The target, an M17 family peptidase N-terminal domain-containing protein from Pseudomonas aeruginosa: MEFLVKSVRPETLKTATLVLAVGEGRKLGASAKAVDDATGGAISAVLKRGDLAGKVGQTLLLQSLPNLKAERVLLVGAGKERELGDRQYRKLASAVLSTLKGLAGADAALALGDLAVKGRDAHAKARLLVETLADGLYVFDRYKSQKAEPLKLKKLTLLADKADSAAVEQGSKEAQAIANGMALTRDLGNLPPNVCHPTFLGEQATGLAKQFKGLEV

The starting design, a minibinder of 68 residues: GKTTILNLKEFKEFLDKYKPKIIFKKQISENFLLLIGKIEEDGKKKKLFMLIERIDGEIFVVIYERIQ

The two are predicted to dock like this:
């Protein structure tokens, strides 16, 4: 899975799926409002009909909206204004991923940067989001008689304001590193002991730092 | 266990402070190195899983603690 960060207006972006958050009470953040305006109120109309209440993790997929380069818009409920904490944010992210896995597109853009999470800055939000997405992408099928089919989804883009772009990029890289480490430790824990048995002559940890290219800096 | 993420400078400081005894090393790929080490902290022996990763030219070190 490739994670990218872009600072573009969501209503102008070409993507297979554009993901937007919607709050309870028909609350639209800046990204969802910009797309609503560009589509002649298509999002507002869906909300007015009651097709989505906006509870945390509820999803609604919209296809072929007017005046968008995005092929699909995925709406996800963010709950009540100012009540979104870490647990609810992870629930929202998991619901988004679950829906995206079932779609034909090779990419998605997550226009979630304007969604407030209690006590979290842009860096921390990116950490939480990408850790949750990467965790949901973990597959261990080495010993299964039938392996899972490869995901069509190859790329996830985080949309961020220009001012937050560096923080979001750093948080995304950190989350990817953590998720890679967690996946490796789970794979090691799932193998028979004789497959991953550690064997060393004792070494000083500082001597090992010279063996990995780039650690000497 | 506890999970920590460090940059390269912080990792060098971590190694100088804790001086873990390395018990396992495996190059997972060109960009991934696994180290397993042991430390003793406050009388407790801990196993460390240290994953050293390069992502977009930047070095990240993820450390997992496991109490023995």
């Amino acid at each position: 899975m490739e994670f990218l960060v872009k600072s573009v207006r969501p209503e102008t972006l070409k993507t297979a799926t554009l993901v937007l958050a919607v709050g309870e009470g028909r609350k639209l953040g800046a990204s969802a409002k910009a797309v609503d305006d560009a589509t002649g109120g298509a999002i507002s109309a869906v909300l007015k009909r009651g097709d989505l209440a906006g509870k945390v993790g509820q999803t609604l997929l919209l296809q072929s909206l007017p005046n968008l380069k995005a092929e699909r818009v995925l709406l996800v409920g963010a709950g009540k204004e100012r009540e979104l904490g870490d647990r609810q944010y992870r629930k929202l992210a998991s619901a988004v991923l679950s829906t995206l896995k079932g779609l034909a597109g090779a990419d998605a853009a997550l226009a979630l940067g304007d969604l407030a999470v209690k006590g979290r800055d842009a860096h921390a939000k990116a950490r939480l989001l990408v850790e949750t997405l990467a965790d949901g992408l973990y597959v261990f099928d080495r010993y299964k008689s039938q392996k899972a089919e490869p995901l069509k989804l190859k790329k996830l883009t985080l949309l961020a304001d220009k001012a937050d772009s560096a923080a979001v990029e750093q948080g995304s890289k950190e989350a990817q590193a953590i998720a890679n480490g967690m996946a490796l430790t789970r794979d090691l824990g799932n193998l028979p002991p004789n497959v991953c048995h550690p064997t060393f002559l004792g070494e000083q940890a500082t001597g090992l730092a010279k063996q990995f290219k780039g650690l000497e800096v | 266990g506890k999970t920590t993420i460090l940059n390269l400078k912080e990792f060098k400081e971590f190694l100088d402070k804790y001086k873990p005894k390395i018990i396992f090393k495996k190059q997972i790929s060109e960009n991934f190195l696994l180290l397993i080490g042991k430390i003793e902290e406050d009388g407790k022996k801990k196993k460390l899983f240290m994953l050293i990763e390069r992502i977009d030219g930047e070095i990240f070190v993820v450390i997992y603690e496991r109490i023995q």

The site had two main parts. One was a target helix running from Gln170 to Leu188, where small Ala177 and Gly181 lay among hydrophobic Ile178 and Leu184 and polar Lys173, Glu174 and Asn180. The other was a largely hydrophobic patch around Leu208, Phe212 and Leu215. The binder faced both with its strands, assisted by a helix. Below, residues numbered up to 68 are the binder's, and all higher numbers are the target's. The structures were computed rather than measured, so every effect on binding should be read as a prediction. Each round edited the template, meaning the best design up to that point.

Round 1 changed isoleucine 5 to leucine and isoleucine 23 to valine, and predicted affinity increased. In the first strand, Leu5 rested against the target's Glu174 and Ile178, as isoleucine had. In the second, Val23 grazed Pro198 and Val217, where Ile23 had made no lasting contact. The binder also shifted, bringing its helix residues Leu8 and Phe11 onto Phe212, and Phe11 onto Leu215, while Glu53 left Ala177. Better coverage of the hydrophobic patch may explain the gain, though neither edit could be credited alone. Both entered the template.

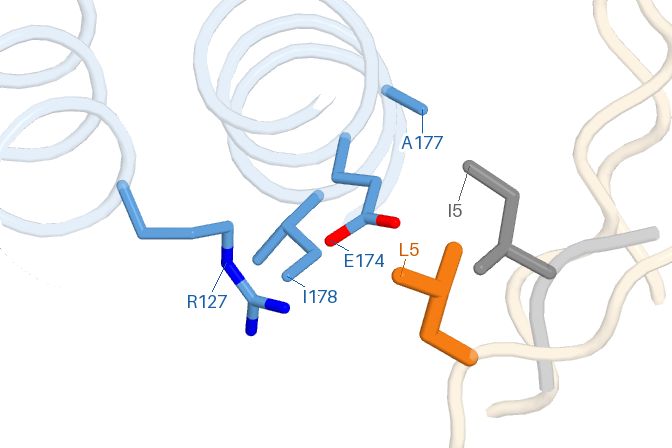
Isoleucine 5 to leucine, with the old side chain in gray, the new one in orange, and target residues Arg127, Glu174, Ala177 and Ile178 in blue. The close-ups each come from a single predicted structure, whose polar contacts are dashed; the discussion ignores those that don't recur across predictions.

Round 2 tried leucine 33 to tyrosine with isoleucine 59 to glutamine. Predicted affinity decreased sharply. Leu33, in the third strand, had nestled against Leu208, Ala209 and Phe212, while Ile59 had only skimmed that patch. The variant could not be placed reliably on the target, so its contacts were unknown. Tyrosine may have been too bulky there, and both edits added polarity beside a nonpolar surface.

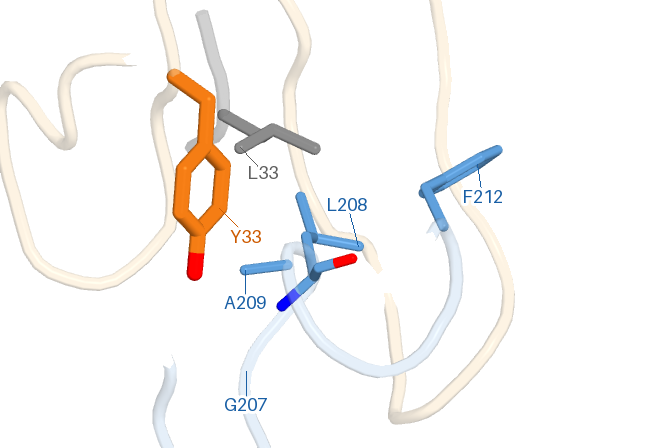
Leucine 33 to tyrosine, overlaid on the template's pose, near target residues Leu208, Ala209 and Phe212.

In round 3, leucine 5 to phenylalanine and aspartate 56 to tyrosine brought a large decrease in predicted affinity. No trustworthy binding arrangement emerged. An aromatic ring might have crowded the space that Leu5 occupied beside Glu174 and Ile178, while replacing the loop residue Asp56 removed a negative charge next to the target's Lys173.

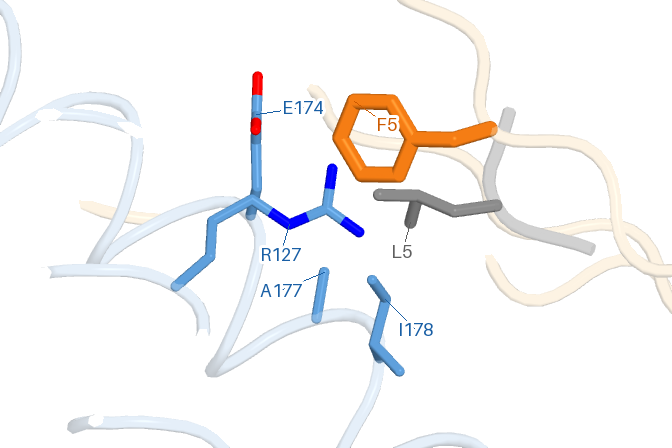
Leucine 5 to phenylalanine beside target residues Arg127, Glu174, Ala177 and Ile178.

Round 4 made a single edit, leucine 5 to tryptophan, and predicted affinity decreased steeply. The modelled complex was again uncertain, but here position 5 alone was responsible. The space against Glu174 and Ile178 probably suited a compact aliphatic side chain much better than a broad, rigid ring system.

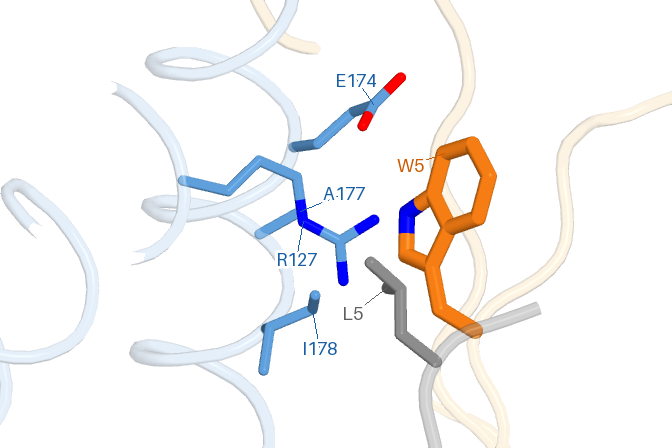
Leucine 5 to tryptophan beside target residues Arg127, Glu174, Ala177 and Ile178.

Round 5 changed leucine 51 to phenylalanine, which increased predicted affinity greatly. This fourth-strand position lay against the target's Gly181 and Leu184 both before and after. Because glycine has no side chain, it leaves a hollow on a helix surface, and the flat ring plausibly filled that hollow more fully. The binder moved, and Leu8 and Phe11 gave up the contacts gained in round 1, yet the trade was favorable. Phe51 was carried forward.

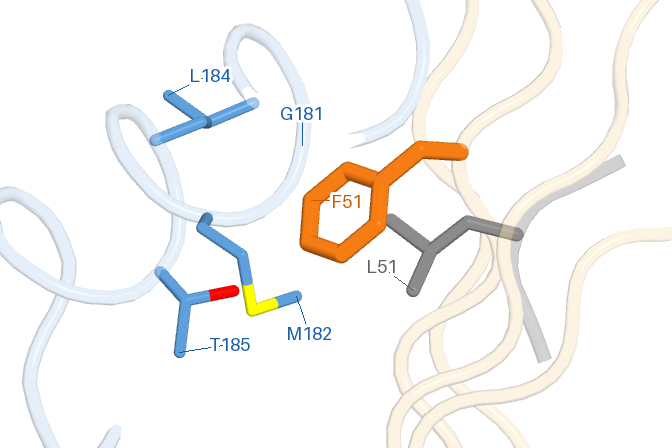
Leucine 51 to phenylalanine with target residues Gly181, Met182, Leu184 and Thr185.

Round 6 combined leucine 5 to asparagine with phenylalanine 51 to aspartate, and predicted affinity decreased heavily. Both original side chains had lain against the target helix, and without them the binder found no dependable position. Polar and charged groups are costly to remove from water, and Ile178 and Leu184 presumably offered little in return.

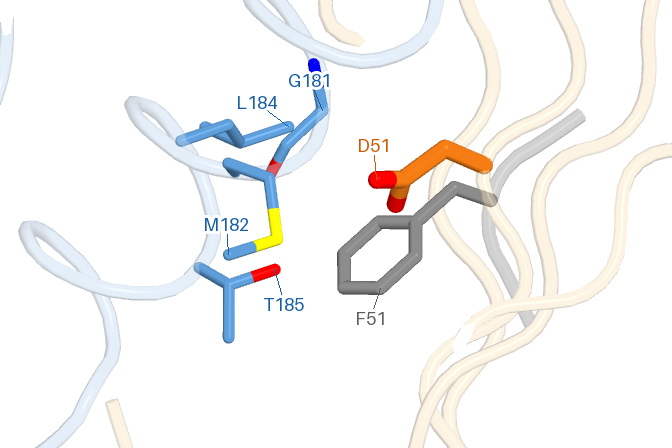
Phenylalanine 51 to aspartate with target residues Gly181, Met182, Leu184 and Thr185.

The edits in round 7 were leucine 8 to lysine and phenylalanine 51 to leucine. A large decrease in predicted affinity followed. Lys8 lost the contact that leucine had made with Leu215. Leu51 touched Asn180 and Leu184 but no longer Gly181, which Val62 now reached. Undoing the edit from round 5 probably accounted for much of the loss, although the charge at position 8 may have added to it.

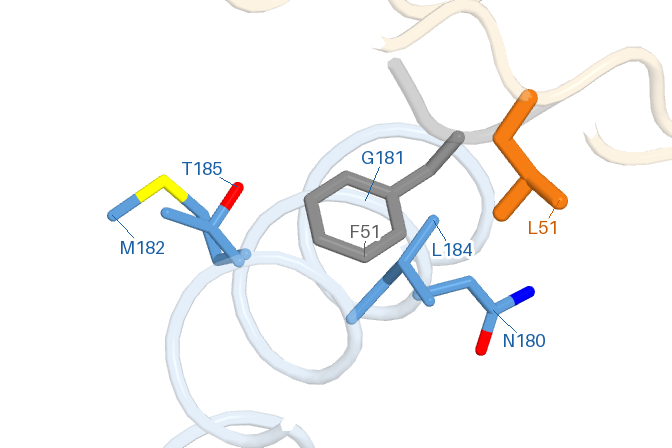
Phenylalanine 51 to leucine with target residues Asn180, Gly181 and Leu184.

Round 8 paired leucine 5 to lysine with isoleucine 22 to leucine, and predicted affinity decreased sharply. The model gave no reliable placement. Ile22 had merely brushed Glu203, and its replacement was conservative, so lysine was the likelier cause. Glu174 might look like an inviting partner for a positive charge, but position 5 also faced hydrophobic Ile178, with Arg127 nearby.

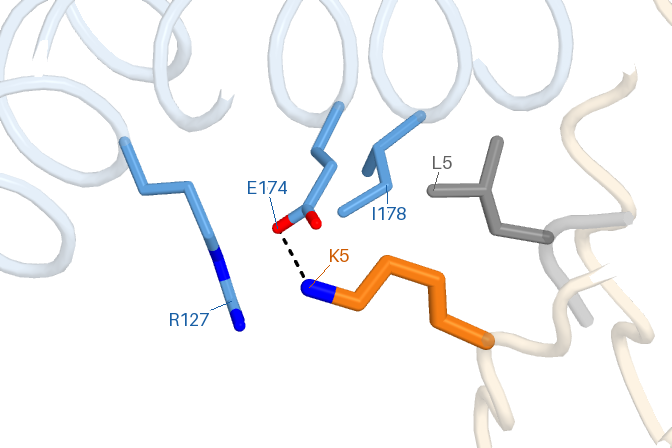
Leucine 5 to lysine beside target residues Arg127, Glu174 and Ile178.

With valine 23 to isoleucine and phenylalanine 60 to valine, round 9 decreased predicted affinity by a wide margin. Phe60, in the fifth strand, had spanned Lys173, Glu174 and Ala177, whereas valine fell short of Glu174. Ile23 lightly touched Val217. As the binder shifted, its helix gained contacts with Phe212 and Leu215, but Glu58 lost its hydrogen bond to Gln170 and Tyr64 left Thr185. The missing ring was a plausible cause, although reversing the earlier edit at position 23 could also have mattered.

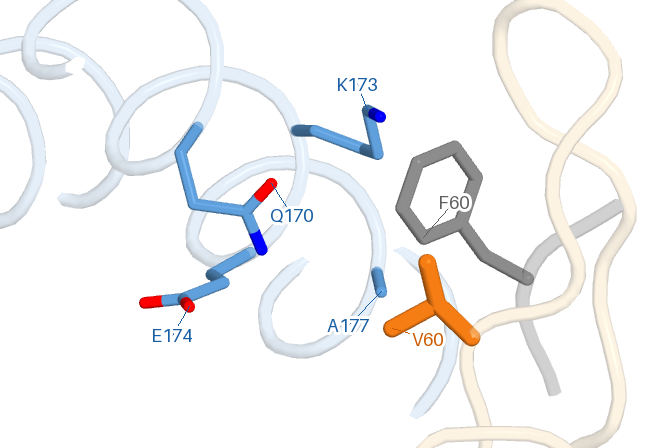
Phenylalanine 60 to valine with target residues Gln170, Lys173, Glu174 and Ala177.

Round 10 introduced proline 20 to aspartate and isoleucine 55 to glutamate. Predicted affinity decreased greatly, and the binder's position became uncertain. Ile55 had covered Lys173, Gln176 and Ala177, and a carboxylate may have been a poor match for their nonpolar portions despite the lysine's charge. Pro20 had made no consistent contact, though its rigidity could have helped shape its loop.

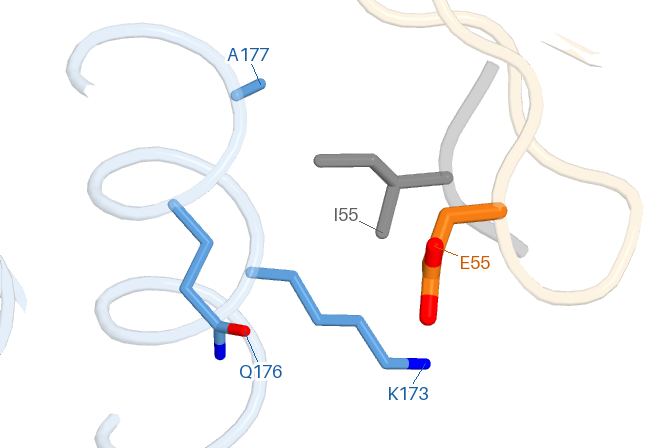
Isoleucine 55 to glutamate with target residues Lys173, Gln176 and Ala177.

Round 11 tested glutamate 53 to asparagine alone, and predicted affinity decreased. Asn53, in the fourth strand, kept the hydrogen bond to Asn180 and added contact with Ala177, while Ile59 gained Phe212. However, Leu5 parted from Ile178, and the hydrogen bond between Glu58 and Gln170 disappeared. The shorter side chain may have reached Asn180 only at the expense of the fit elsewhere.

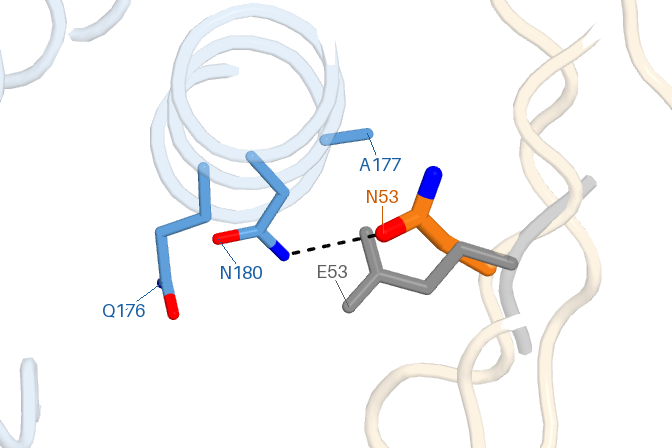
Glutamate 53 to asparagine with target residues Gln176, Ala177 and Asn180.

In round 12, glutamate 53 to glutamine and arginine 54 to glutamate increased predicted affinity. Gln53 retained the hydrogen bond to Asn180, lay against Ala177 and hydrogen-bonded to that residue's backbone. Glutamine has the reach of glutamate but can also donate hydrogen bonds, which may have suited this spot. Glu54 exchanged arginine's hydrogen bond to the Lys213 backbone for contact with Leu208. The binder resettled with Leu8 and Phe11 on Phe212 and Leu15 on Leu215, while Leu5 left Ile178. The two edits could not be judged separately, and both joined the template.

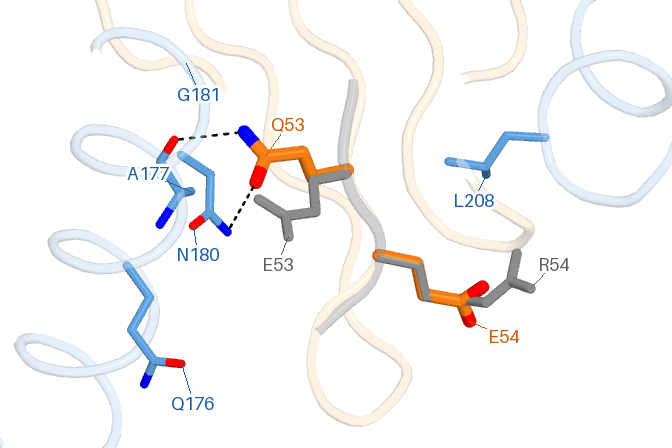
Glutamate 53 to glutamine and arginine 54 to glutamate, with the old binder overlaid on the new pose, near target residues Ala177, Asn180 and Leu208.

Round 13 changed leucine 15 to tyrosine and isoleucine 22 to tryptophan, leaving predicted affinity essentially unchanged. Tyr15 still met Leu215, Trp22 lay along Leu215, Glu216 and Val217 as isoleucine had, and Leu5 regained Ile178. This target loop seemed to have room for larger rings without rewarding them. The template stayed as it was.

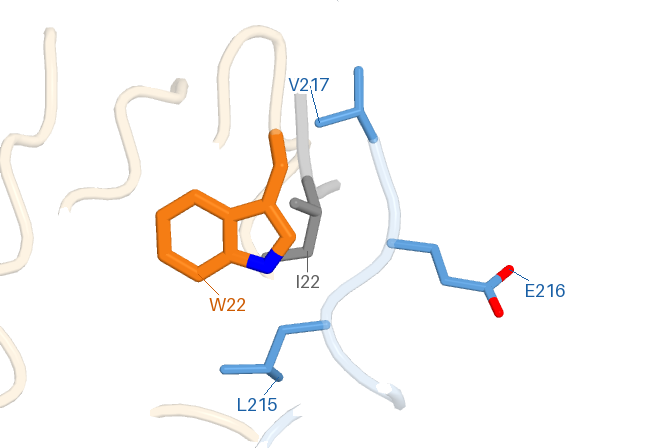
Isoleucine 22 to tryptophan with target residues Leu215, Glu216 and Val217.

Round 14 made the edits lysine 12 to leucine and isoleucine 67 to proline, and predicted affinity decreased. Neither original residue had consistently touched the target, and of the new ones only Leu12 grazed it, at Gln211. Yet the binder shifted, separating Ile22 from Glu216 and Val217 and breaking the hydrogen bond from Lys25 to the Phe212 backbone. Contacts at the edited positions did not explain this. Proline, which lacks a backbone amide hydrogen, may have disturbed the fifth strand.

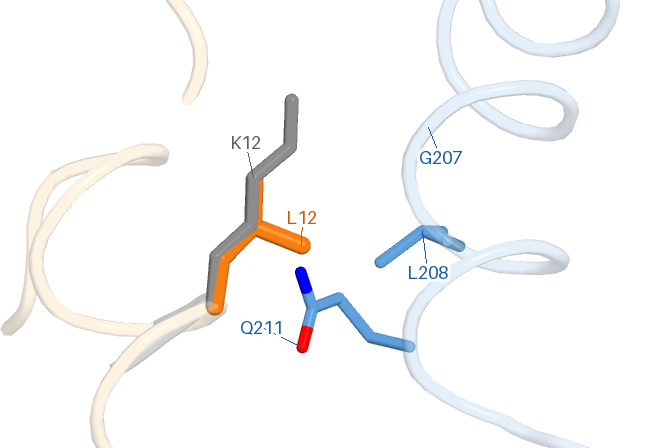
Lysine 12 to leucine, with the old binder overlaid on the new pose, near target residues Gly207, Leu208 and Gln211.

Round 15 put leucine 5 to lysine together with lysine 26 to glutamate, for a steep decrease in predicted affinity. No convincing complex was modelled. In the template, Leu5 had leaned on Glu174 and Lys26 had just reached Glu203, which a glutamate might repel. The resemblance to round 8 pointed toward Lys5, though neither round isolated it.

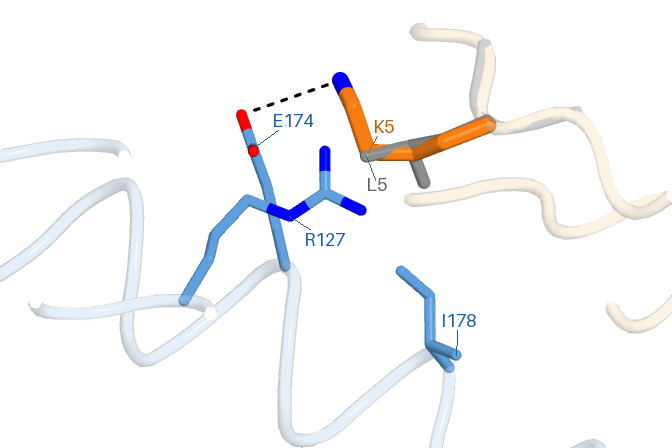
Leucine 5 to lysine near target residues Arg127, Glu174 and Ile178.

Round 16 changed phenylalanine 32 to asparagine and leucine 33 to glycine. Predicted affinity decreased sharply. These third-strand neighbors had served both parts of the site, Phe32 at Asn180 and Leu184, and Leu33 at Leu208, Ala209 and Phe212. Asn32 held no lasting contact, and Gly33 scarcely reached the patch. In the shifted complex, Leu8 and Phe11 also left Phe212, despite gains for Leu5 and Gln27. Lost hydrophobic surface was the likely cause, perhaps compounded by glycine loosening the strand.

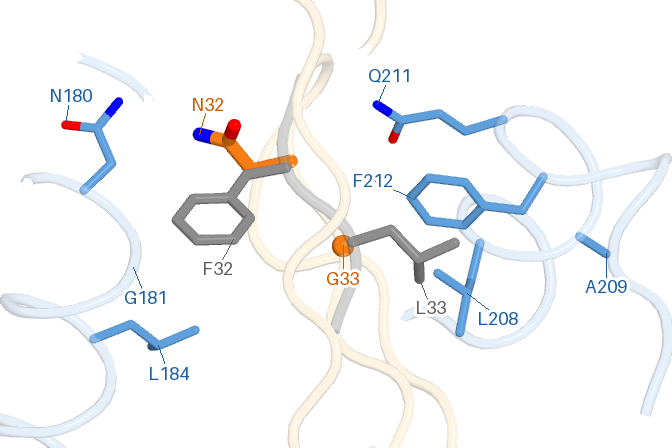
Leucine 33 to glycine and phenylalanine 32 to asparagine with target residues Asn180, Leu184, Leu208, Ala209 and Phe212.

In round 17, leucine 5 to methionine and isoleucine 59 to valine decreased predicted affinity. Met5 reached Ile178 as well as Glu174, and Val59 skimmed Leu208 as isoleucine had. Phe24, Gln27 and Ile52 gained contacts, while Leu33 lost Leu208. These changes gave no clear explanation, and they showed that added contacts need not improve a prediction. Neither edit was kept.

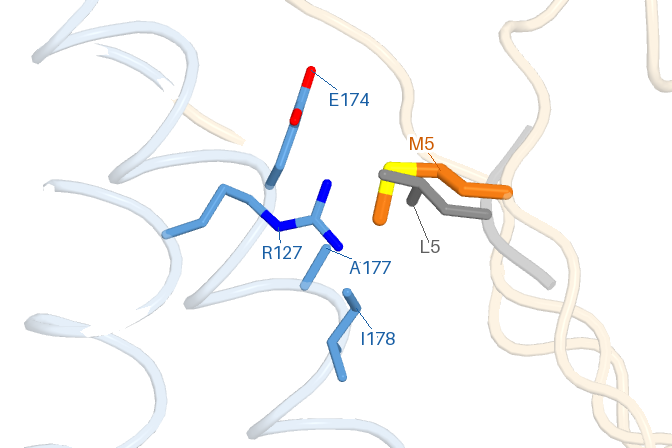
Leucine 5 to methionine beside target residues Arg127, Glu174, Ala177 and Ile178.

The best design overall was the template from round 12, which carried Leu5, Val23, Phe51, Gln53 and Glu54. Its interface was modelled with confidence, and its predicted affinity was far above that of the start.

Its sequence: GKTTLLNLKEFKEFLDKYKPKIVFKKQISENFLLLIGKIEEDGKKKKLFMFIQEIDGEIFVVIYERIQ

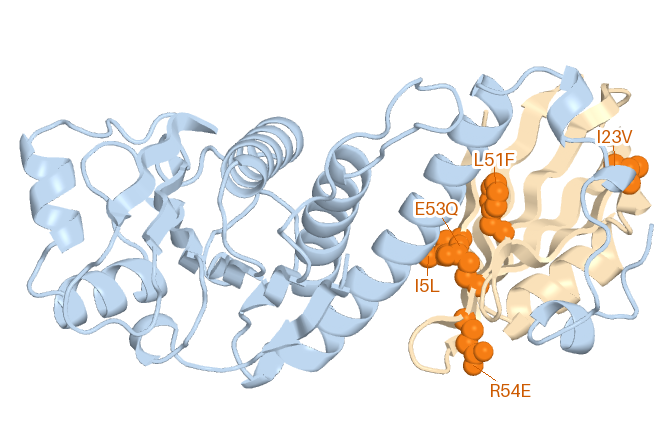
The whole final complex, with the target in pale blue, the binder in pale orange, and the side chains that differ from the start as orange spheres.

Along the target helix, the predictions favored phenylalanine at binder position 51 over Gly181 and Leu184, the clearest single gain. They also favored leucine at 5 beside Glu174, and glutamine at 53 bonding to Ala177 and Asn180, tested together with glutamate at 54. Paired edits suggested keeping aromatic Phe32 and Phe60 and aliphatic Ile55, with acidic Asp56 and Glu58 remaining near Lys173. On the patch around Leu208, Phe212 and Leu215, the predictions favored hydrophobic cover from Leu33 and the binder's helix, while larger rings at 15 and 22 added nothing. They disfavored tryptophan at 5 and the shorter asparagine at 53. On the less direct evidence of paired edits, they also argued against phenylalanine, methionine or polar residues at 5, charges at 8, 51 or 55, tyrosine or glycine at 33, and proline in the fifth strand.